Researcher: An arginine on a target helix, with aromatic residues nearby, marks this site. The target is a dehydrogenase, possibly just one domain of it.

Target sequence: MRKVLLLIGFNLLFLNVNAQTDDKSSDWHQIEKTLNLYIDGVGTSDSVKVSKSFHDSWQLKYLEDDQQLNIIKKAKYMKRFNTAPHAKSSNWSGRIVFIDVTNTAAVAKVEISTSKLLFTDYFNLMKTKDGWFLVDKISTRTPHKTVEVPATKSK

Starting 88-residue minibinder: DKKTGGFSLLLMAASFGDDEQYDALVDIVEVAKRNPKNKEAIKAIAKAYPKVDIGEIEKYVKNYKELLSPKAYKRIMKVIKKIKKVKK

In silico complex, binder last:
């Protein structure tokens, strides 16, 4: 009886400590997983992966050629994915540049490279009861420095 | 409604695909923005991209219709249809 009570009490304390440690490691790890769902999803045209990375409130904000700010919400953005998933092209890559997390809020910078363009994405993330999700993105694109810009230089 | 919007998103997504198709689409978008009735530019695009399947570009743009403003969609589809006639 005393040995069983001590084991139960020790296990409860041990689980509580592990839960606290796992929460901190889990925050960084979950943010990385969420970002990789987005990166892998866009690289393979996998709408399920991209959708899982997004909170329902997710928005893309970007500038059109006339410097007008446009906002696209999750449901409308997800309509860009209308084919079966495919393998990434050999010239496609994505990387997490940094993650900065404080409590339930985080920011991240991601670079996605195609053969023609470098995309620079800045994300805000929030920790909800269901985990870490992308809640918005701002984005810009830059032609690659090798002067292989779309259409104008390779012609 | 009176503005042409969504071309930036169209090109972003297209850059993940075939390079020559992307290059053709960049030129098509430029004509759609400036003057979708520019016959000289339309003929130049048709000549510059003989191996590009314009039907695949049309299908791609139709799939993006909801991400384009109505004006952007009408203008780019006009250019695409004129290129199809020239290439035959």
């Amino acid at each position: 009886m005393r040995k069983v009570l001590l084991l139960i009490g020790f296990n409860l304390l041990f689980l509580n400590v592990n839960a606290q440690t796992d929460d901190k490691s889990s925050d960084w790890h979950q943010i990385e997983k969420t970002l990789n769902l987005y990166i892998d999803g866009v690289g393979t045209s996998d709408s399920v992966k991209v959708s899982k990375s997004f909170h329902d409130s997710w928005q893309l904000k970007y500038l059109e050629d006339d410097q007008q700010l446009n906002i696209i919400k999750k449901a409308k953005y997800m309509k860009r994915f209308n084919t079966a998933p495919h393998a990434k092209s050999s010239n496609w890559s994505g990387r997490i540049v940094f993650i900065d997390v404080t409590n339930t809020a985080a920011v991240a910078k991601v670079e996605i490279s195609t053969s023609k363009l470098l995309f620079t994405d800045y994300f805000n993330l929030m920790k909800t009861k269901d985990g870490w999700f992308l809640v918005d993105k701002i984005s810009t694109r830059t032609p690659h420095k090798t002067v292989e810009v779309p259409a104008t230089k390779s012609k | 409604d009176k503005k042409t919007g969504g071309f930036s998103l169209l090109l972003m997504a297209a850059s993940f695909g075939d390079d020559e198709q992307y290059d053709a689409l960049v030129d098509i978008v430029e004509v759609a923005k400036r003057n979708p009735k520019n016959k000289e530019a339309i003929k130049a695009i048709a000549k510059a991209y003989p191996k590009v399947d314009i039907g695949e570009i049309e299908k791609y743009v139709k799939n993006y219709k909801e991400l384009l403003s109505p004006k952007a969609y009408k203008r780019i589809m006009k250019v695409i249809k004129k290129i199809k006639k020239v290439k035959k």

How do they meet?

Modeller: That arginine, R80, lies against binder Y64 and L67, while binder L9, M12 and F16 cover hydrophobic target residues. All structures and binding effects here are computed predictions, not experimental measurements.

Researcher: Would binder mutations F7R, in helix 1, and Y49F, in a loop, help or hurt the interaction?

Modeller: Hurt, by prediction. F7 only grazes target E64, and Y49 has no steady contact. The variant cannot be placed reliably on the target, so contacts do not explain the decline.

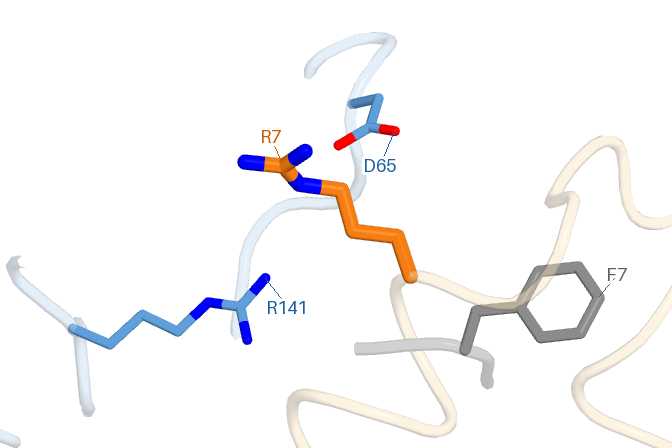
F7R near target D65 and R141, with the old side chain gray, the new one orange and target residues blue. Only one of the repeated predictions is pictured each time, with dashes for its possible hydrogen bonds; the description keeps to bonds found in a majority of the models.

Researcher: What does A48S, in helix 3, do to binding?

Modeller: Nothing notable; predicted binding holds steady. A faint contact with target K155 disappears, as does binder L9's packing against target I72. The starting design remains the running best.

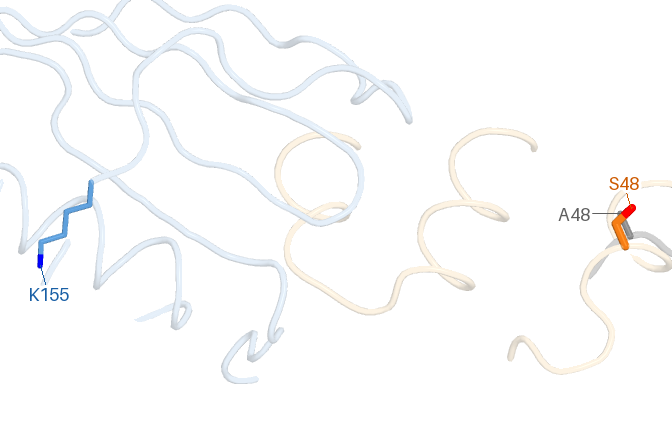
A48S beside target K155.

Researcher: Would F7Y with L9R, both in helix 1, strengthen the grip?

Modeller: No, the modelled grip weakens sharply, and no reliable pose emerges. L9 rests on target Y62 and I72, where a charged side chain probably fits poorly, though F7Y may share the blame.

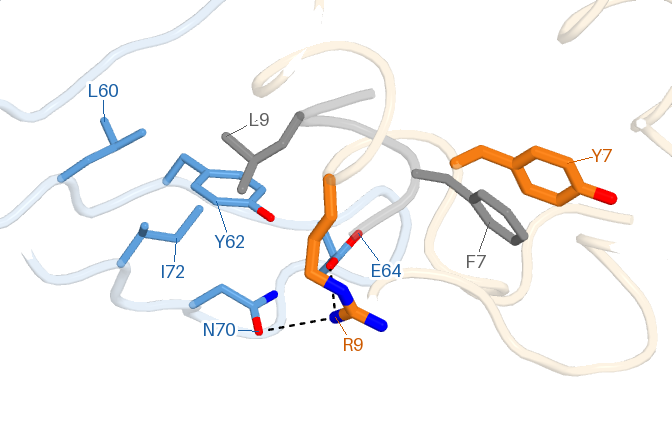
L9R and F7Y with target L60, Y62, E64 and I72.

Researcher: Does binding get worse or better with M12D, in the loop after helix 1?

Modeller: Better, the predictions say. Methionine lies against target F119; aspartate keeps that contact and adds packing and a salt bridge with target R141. The charge pairing plausibly outweighs binder S8's lost contacts with target Y62 and R141. M12D is carried forward.

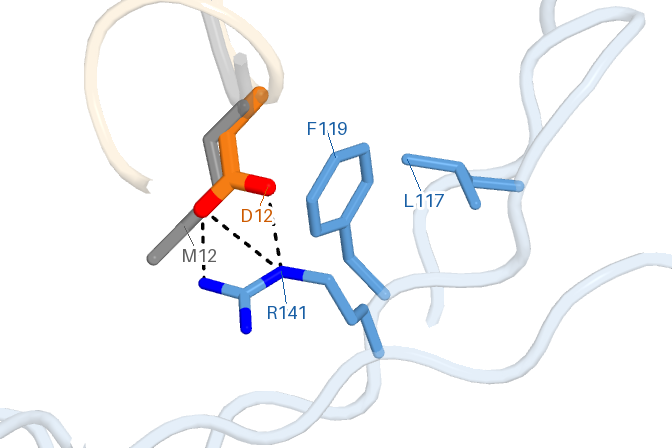
M12D with target L117, F119 and R141.

Researcher: Would L9Y, together with E66L in helix 4, help or hurt?

Modeller: They are predicted to hurt. Y9 trades target Y62 for L60 and Y77 and hydrogen-bonds to R80. L66 still touches target K79 but cannot form glutamate's salt bridge. Either loss could outweigh the new contacts.

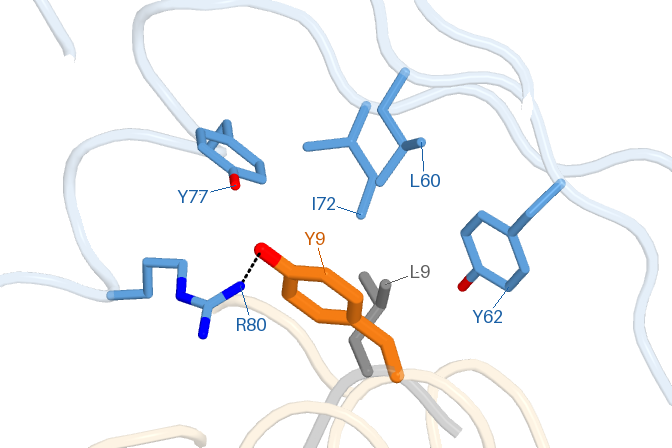
L9Y among target L60, Y62, I72, Y77 and R80.

Researcher: What does the loop mutation F16D do to binding?

Modeller: Computed binding changes little. The ring lies against target V42, G43, I112, T114 and F119, whereas aspartate touches W92 and T114 and hydrogen-bonds to S89. The new contacts may offset the lost hydrophobic packing. The running best keeps F16.

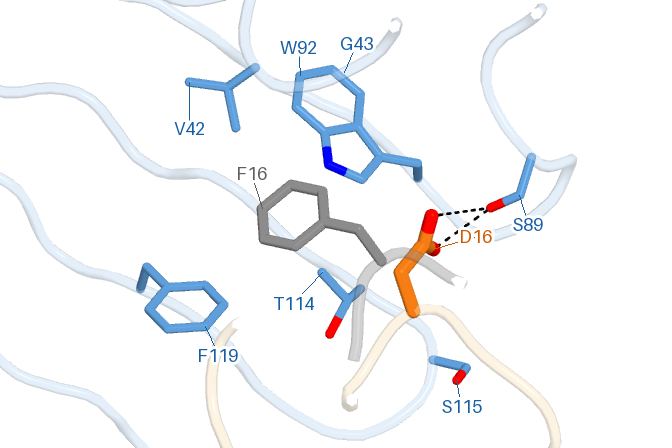
F16D with target V42, S89, W92, T114 and F119.

Researcher: Would F7H, with D23Q in helix 2, tighten the grip?

Modeller: No, the predicted grip weakens. H7 makes no steady contact, and neutral Q23 gives up a salt bridge to target K116. That may be the cost, although binder D19 picks up a bridge to the same lysine and neither mutation is isolated.

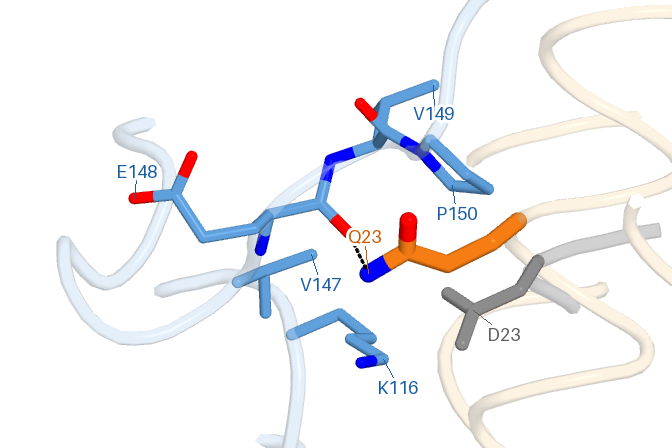
D23Q with target K116, E148, V149 and P150.

Researcher: Is binding worse or better with A14P in the loop and Y64F in helix 4?

Modeller: Better, as modelled, and both join the running best. A14 has no steady contact, while P14 brushes target R80 and W92. F64 stays against R80 but, lacking the hydroxyl, loses a hydrogen bond to its backbone. The pose shifts: binder S8 gains target Y62 and R141, binder L9 reaches target Y77, and binder D12 leaves target F119 and R141. Proline may stiffen the loop usefully, but the credit cannot be divided.

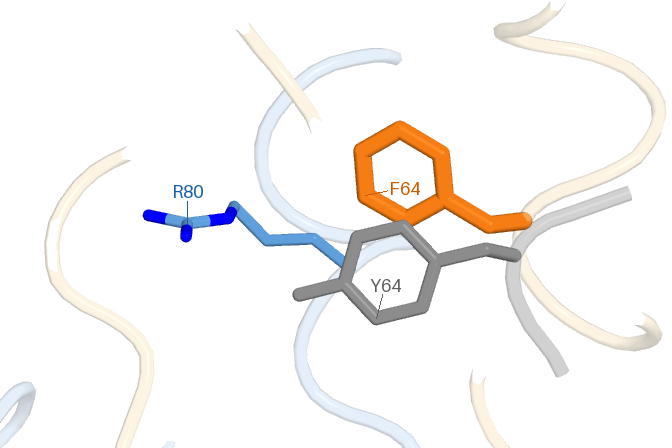
Y64F beside target R80.

Researcher: Would K2N, near the N-terminus, and Q21E, in helix 2, help or hurt?

Modeller: Help, by a large predicted margin, and both are carried forward. Unlike the lysine, N2 hydrogen-bonds to target D66; position 21 makes no steady contact either way. Binder S8 and L10 gain backbone hydrogen bonds to target E64 and R80 respectively, and binder L11 settles against target R141. Together the mutations seem to seat helix 1 more closely.

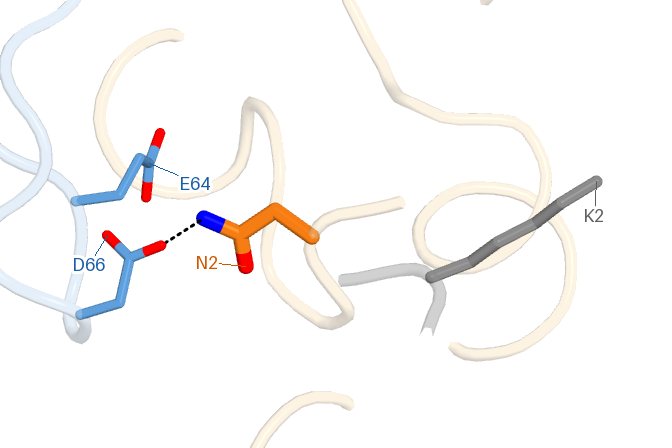
K2N with target E64 and D66, the old binder laid onto the new pose.

Researcher: What do G6Y, just before helix 1, and S8R, within it, do to binding?

Modeller: They greatly weaken predicted binding. Both positions lose their hydrogen bonds to target E64, position 8 also loses one to target R141, and R8 lands near the like-charged target K76. The pose shifts, taking binder L9 off target Y62, I72 and Y77. This stretch probably has little room for bulk.

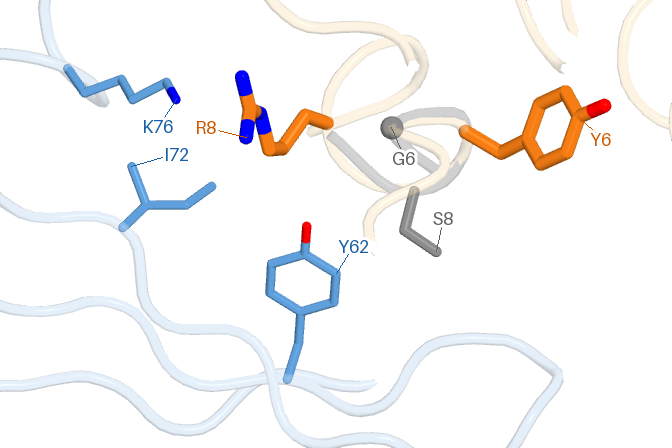
S8R and G6Y with target Y62, I72 and K76, the old binder laid onto the new pose.

Researcher: Would R34Y, in helix 2, strengthen the grip?

Modeller: No, the computed grip is much weaker. R34 has no steady partner, whereas tyrosine leans on target K153. Helix 2 gains other contacts too, but binder S8, L9 and L10 each lose one, suggesting a poor trade at helix 1's expense.

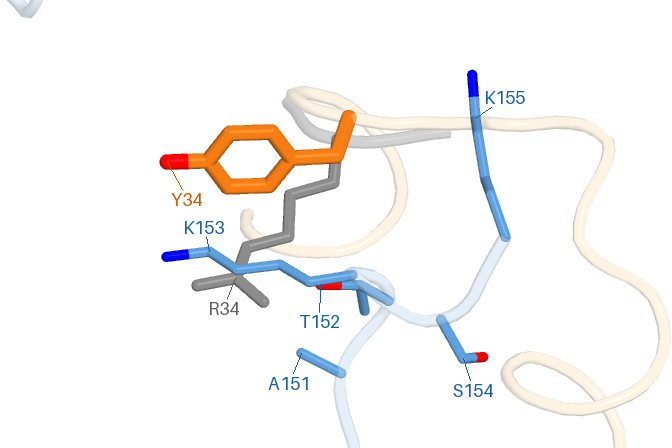
R34Y beside target residues A151 through K155.

Researcher: Does binding get worse or better with R34E plus A41K in helix 3?

Modeller: Most likely neither, going by the predictions, so neither is kept. These positions have no steady target contact before or after. Arginine itself thus seems dispensable at 34, which points to the added tyrosine as the trouble in R34Y.

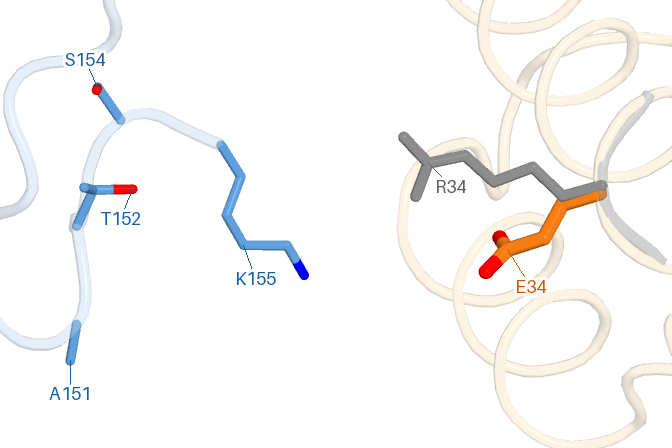
R34E with target A151, T152, S154 and K155.

Researcher: Would A13G in the loop and Y60Q in helix 4 help or hurt?

Modeller: They are expected to hurt badly. G13 keeps a backbone hydrogen bond to target R80 but has no methyl to set against V42 and F81. Q60 only skims target N82 and T83, where tyrosine packs. Lost packing and a floppier loop could both contribute.

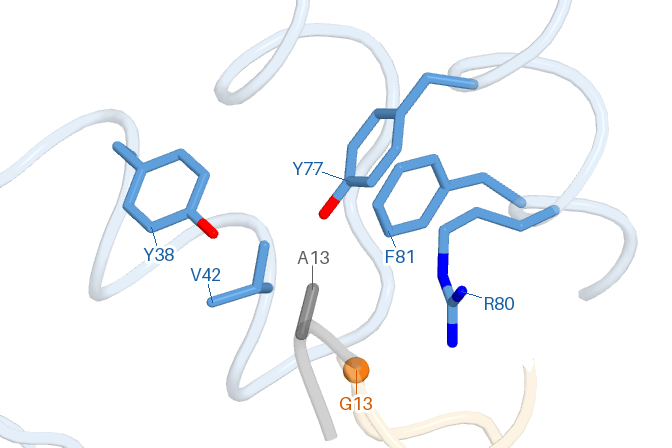
A13G with target Y38, V42, Y77, R80 and F81.

Researcher: What does A13L with E66A do to binding?

Modeller: Modelled binding falls steeply. L13 touches target F81 but loses V42 and the backbone bond to R80, and neighbouring binder P14 and S15 lose some packing. Leucine may be too large here, though A66 also forfeits the salt bridge to target K79.

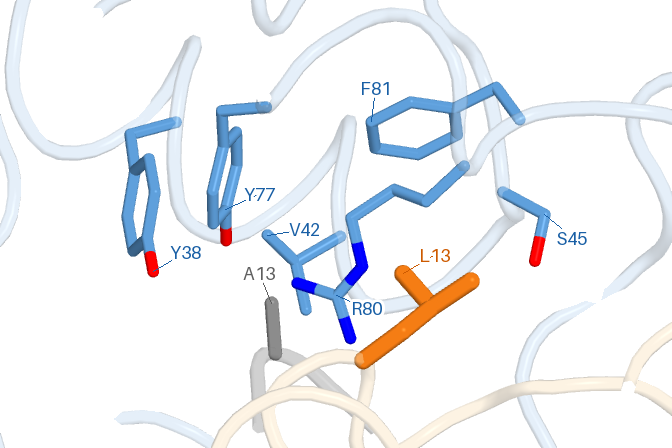
A13L with target V42, S45, R80 and F81.

Researcher: Would N63F, in helix 4, improve the grip?

Modeller: No, it greatly weakens the predicted grip. Asparagine touches target N82, while phenylalanine spreads across K79 through N82. Meanwhile binder S8 loses its backbone bond to target E64, and binder A13 and Y60 leave target F81 and T83 respectively. The ring perhaps makes room for itself by unsettling other contacts.

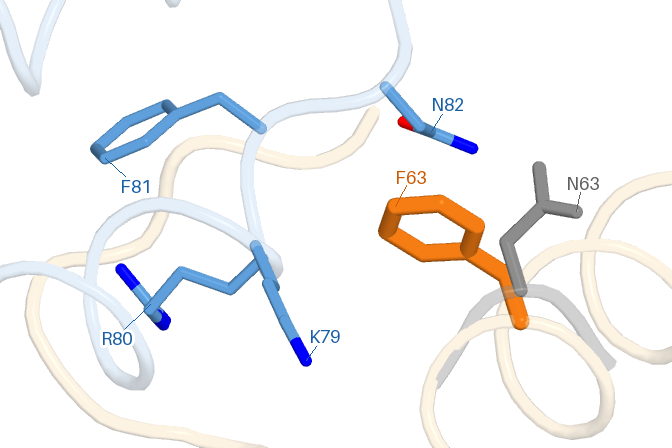
N63F with target K79, R80, F81 and N82.

Researcher: Is binding worse or better with S8T and A13S?

Modeller: Worse, by prediction. T8 keeps serine's contacts and adds packing against target R141. S13 gains hydrogen bonds to target Y38, Y77 and K137 but loses F81. Burying a hydroxyl may cost more than those bonds repay, though threonine's extra methyl could also matter.

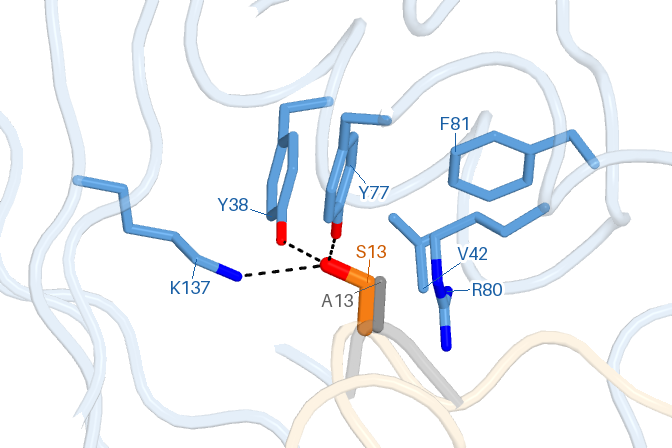
A13S among target Y38, V42, Y77, F81 and K137.

Researcher: Would Y22S, in helix 2, and F64Q help or hurt?

Modeller: Hurt, and heavily, as computed. S22 loses tyrosine's contact with target T114. Q64 still lies against target R80 and hydrogen-bonds to its backbone, but binder A13 and P14 lose contacts. One or both rings may help hold that loop in position.

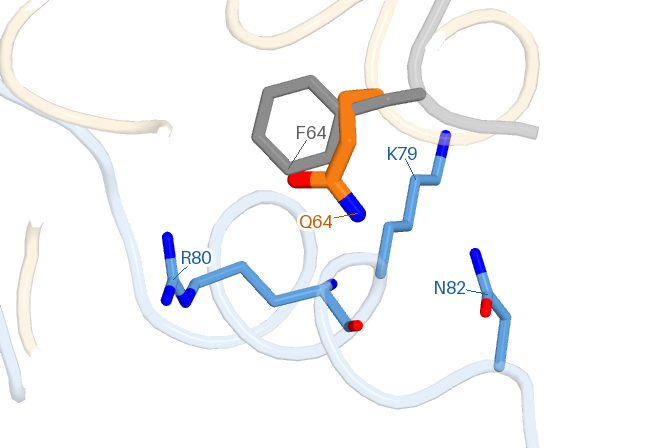
F64Q with target K79, R80 and N82.

Researcher: Which design is best overall?

Modeller: The one carrying K2N, M12D, A14P, Q21E and Y64F. It is predicted to bind far better than the start, with a confidently modelled interface.

Its sequence: DNKTGGFSLLLDAPSFGDDEEYDALVDIVEVAKRNPKNKEAIKAIAKAYPKVDIGEIEKYVKNFKELLSPKAYKRIMKVIKKIKKVKK

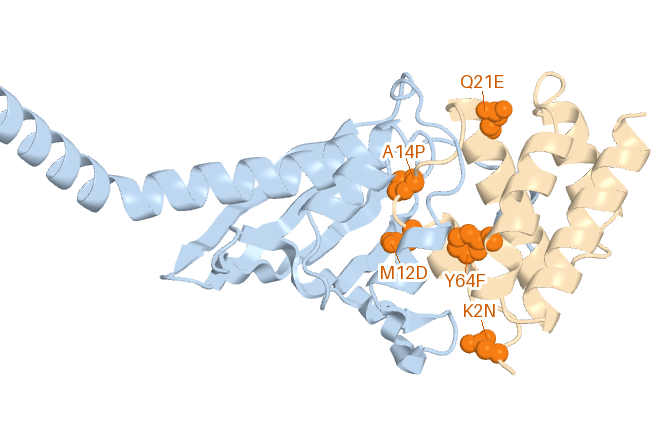
The final complex, target pale blue and binder pale orange, with side chains that differ from the start as orange spheres.

Researcher: What does this target want from a binder?

Modeller: The predictions favor a close fit along helix 1 and its flanking loops. That means small binder residues, G6 and S8, bonding to target E64, polar N2 reaching target D66, and hydrophobic L9 on target Y62, I72 and Y77. The backbone of binder L9, L10, D12 and A13 holds target R80. Binder position 12 suits an acid, which ends up paired with target K137. At 13, alanine against target V42 and F81 fares best, and P14 covers target I112, T114 and F119.

Around this core, the favored design sets binder rings Y22, Y60 and F64 against target T114, N82 and R80 respectively, and binder acids D27 and E66 against target K116 and K79. Many of these preferences come from paired mutations or contacts alone, so they are tentative.

The predictions disfavor bulk or positive charge at binder 6, 8 and 9, any of the replacements tried at 13, and aromatic rings at 34 or 63. Extra contacts there tend to come at the expense of helix 1 and its loop.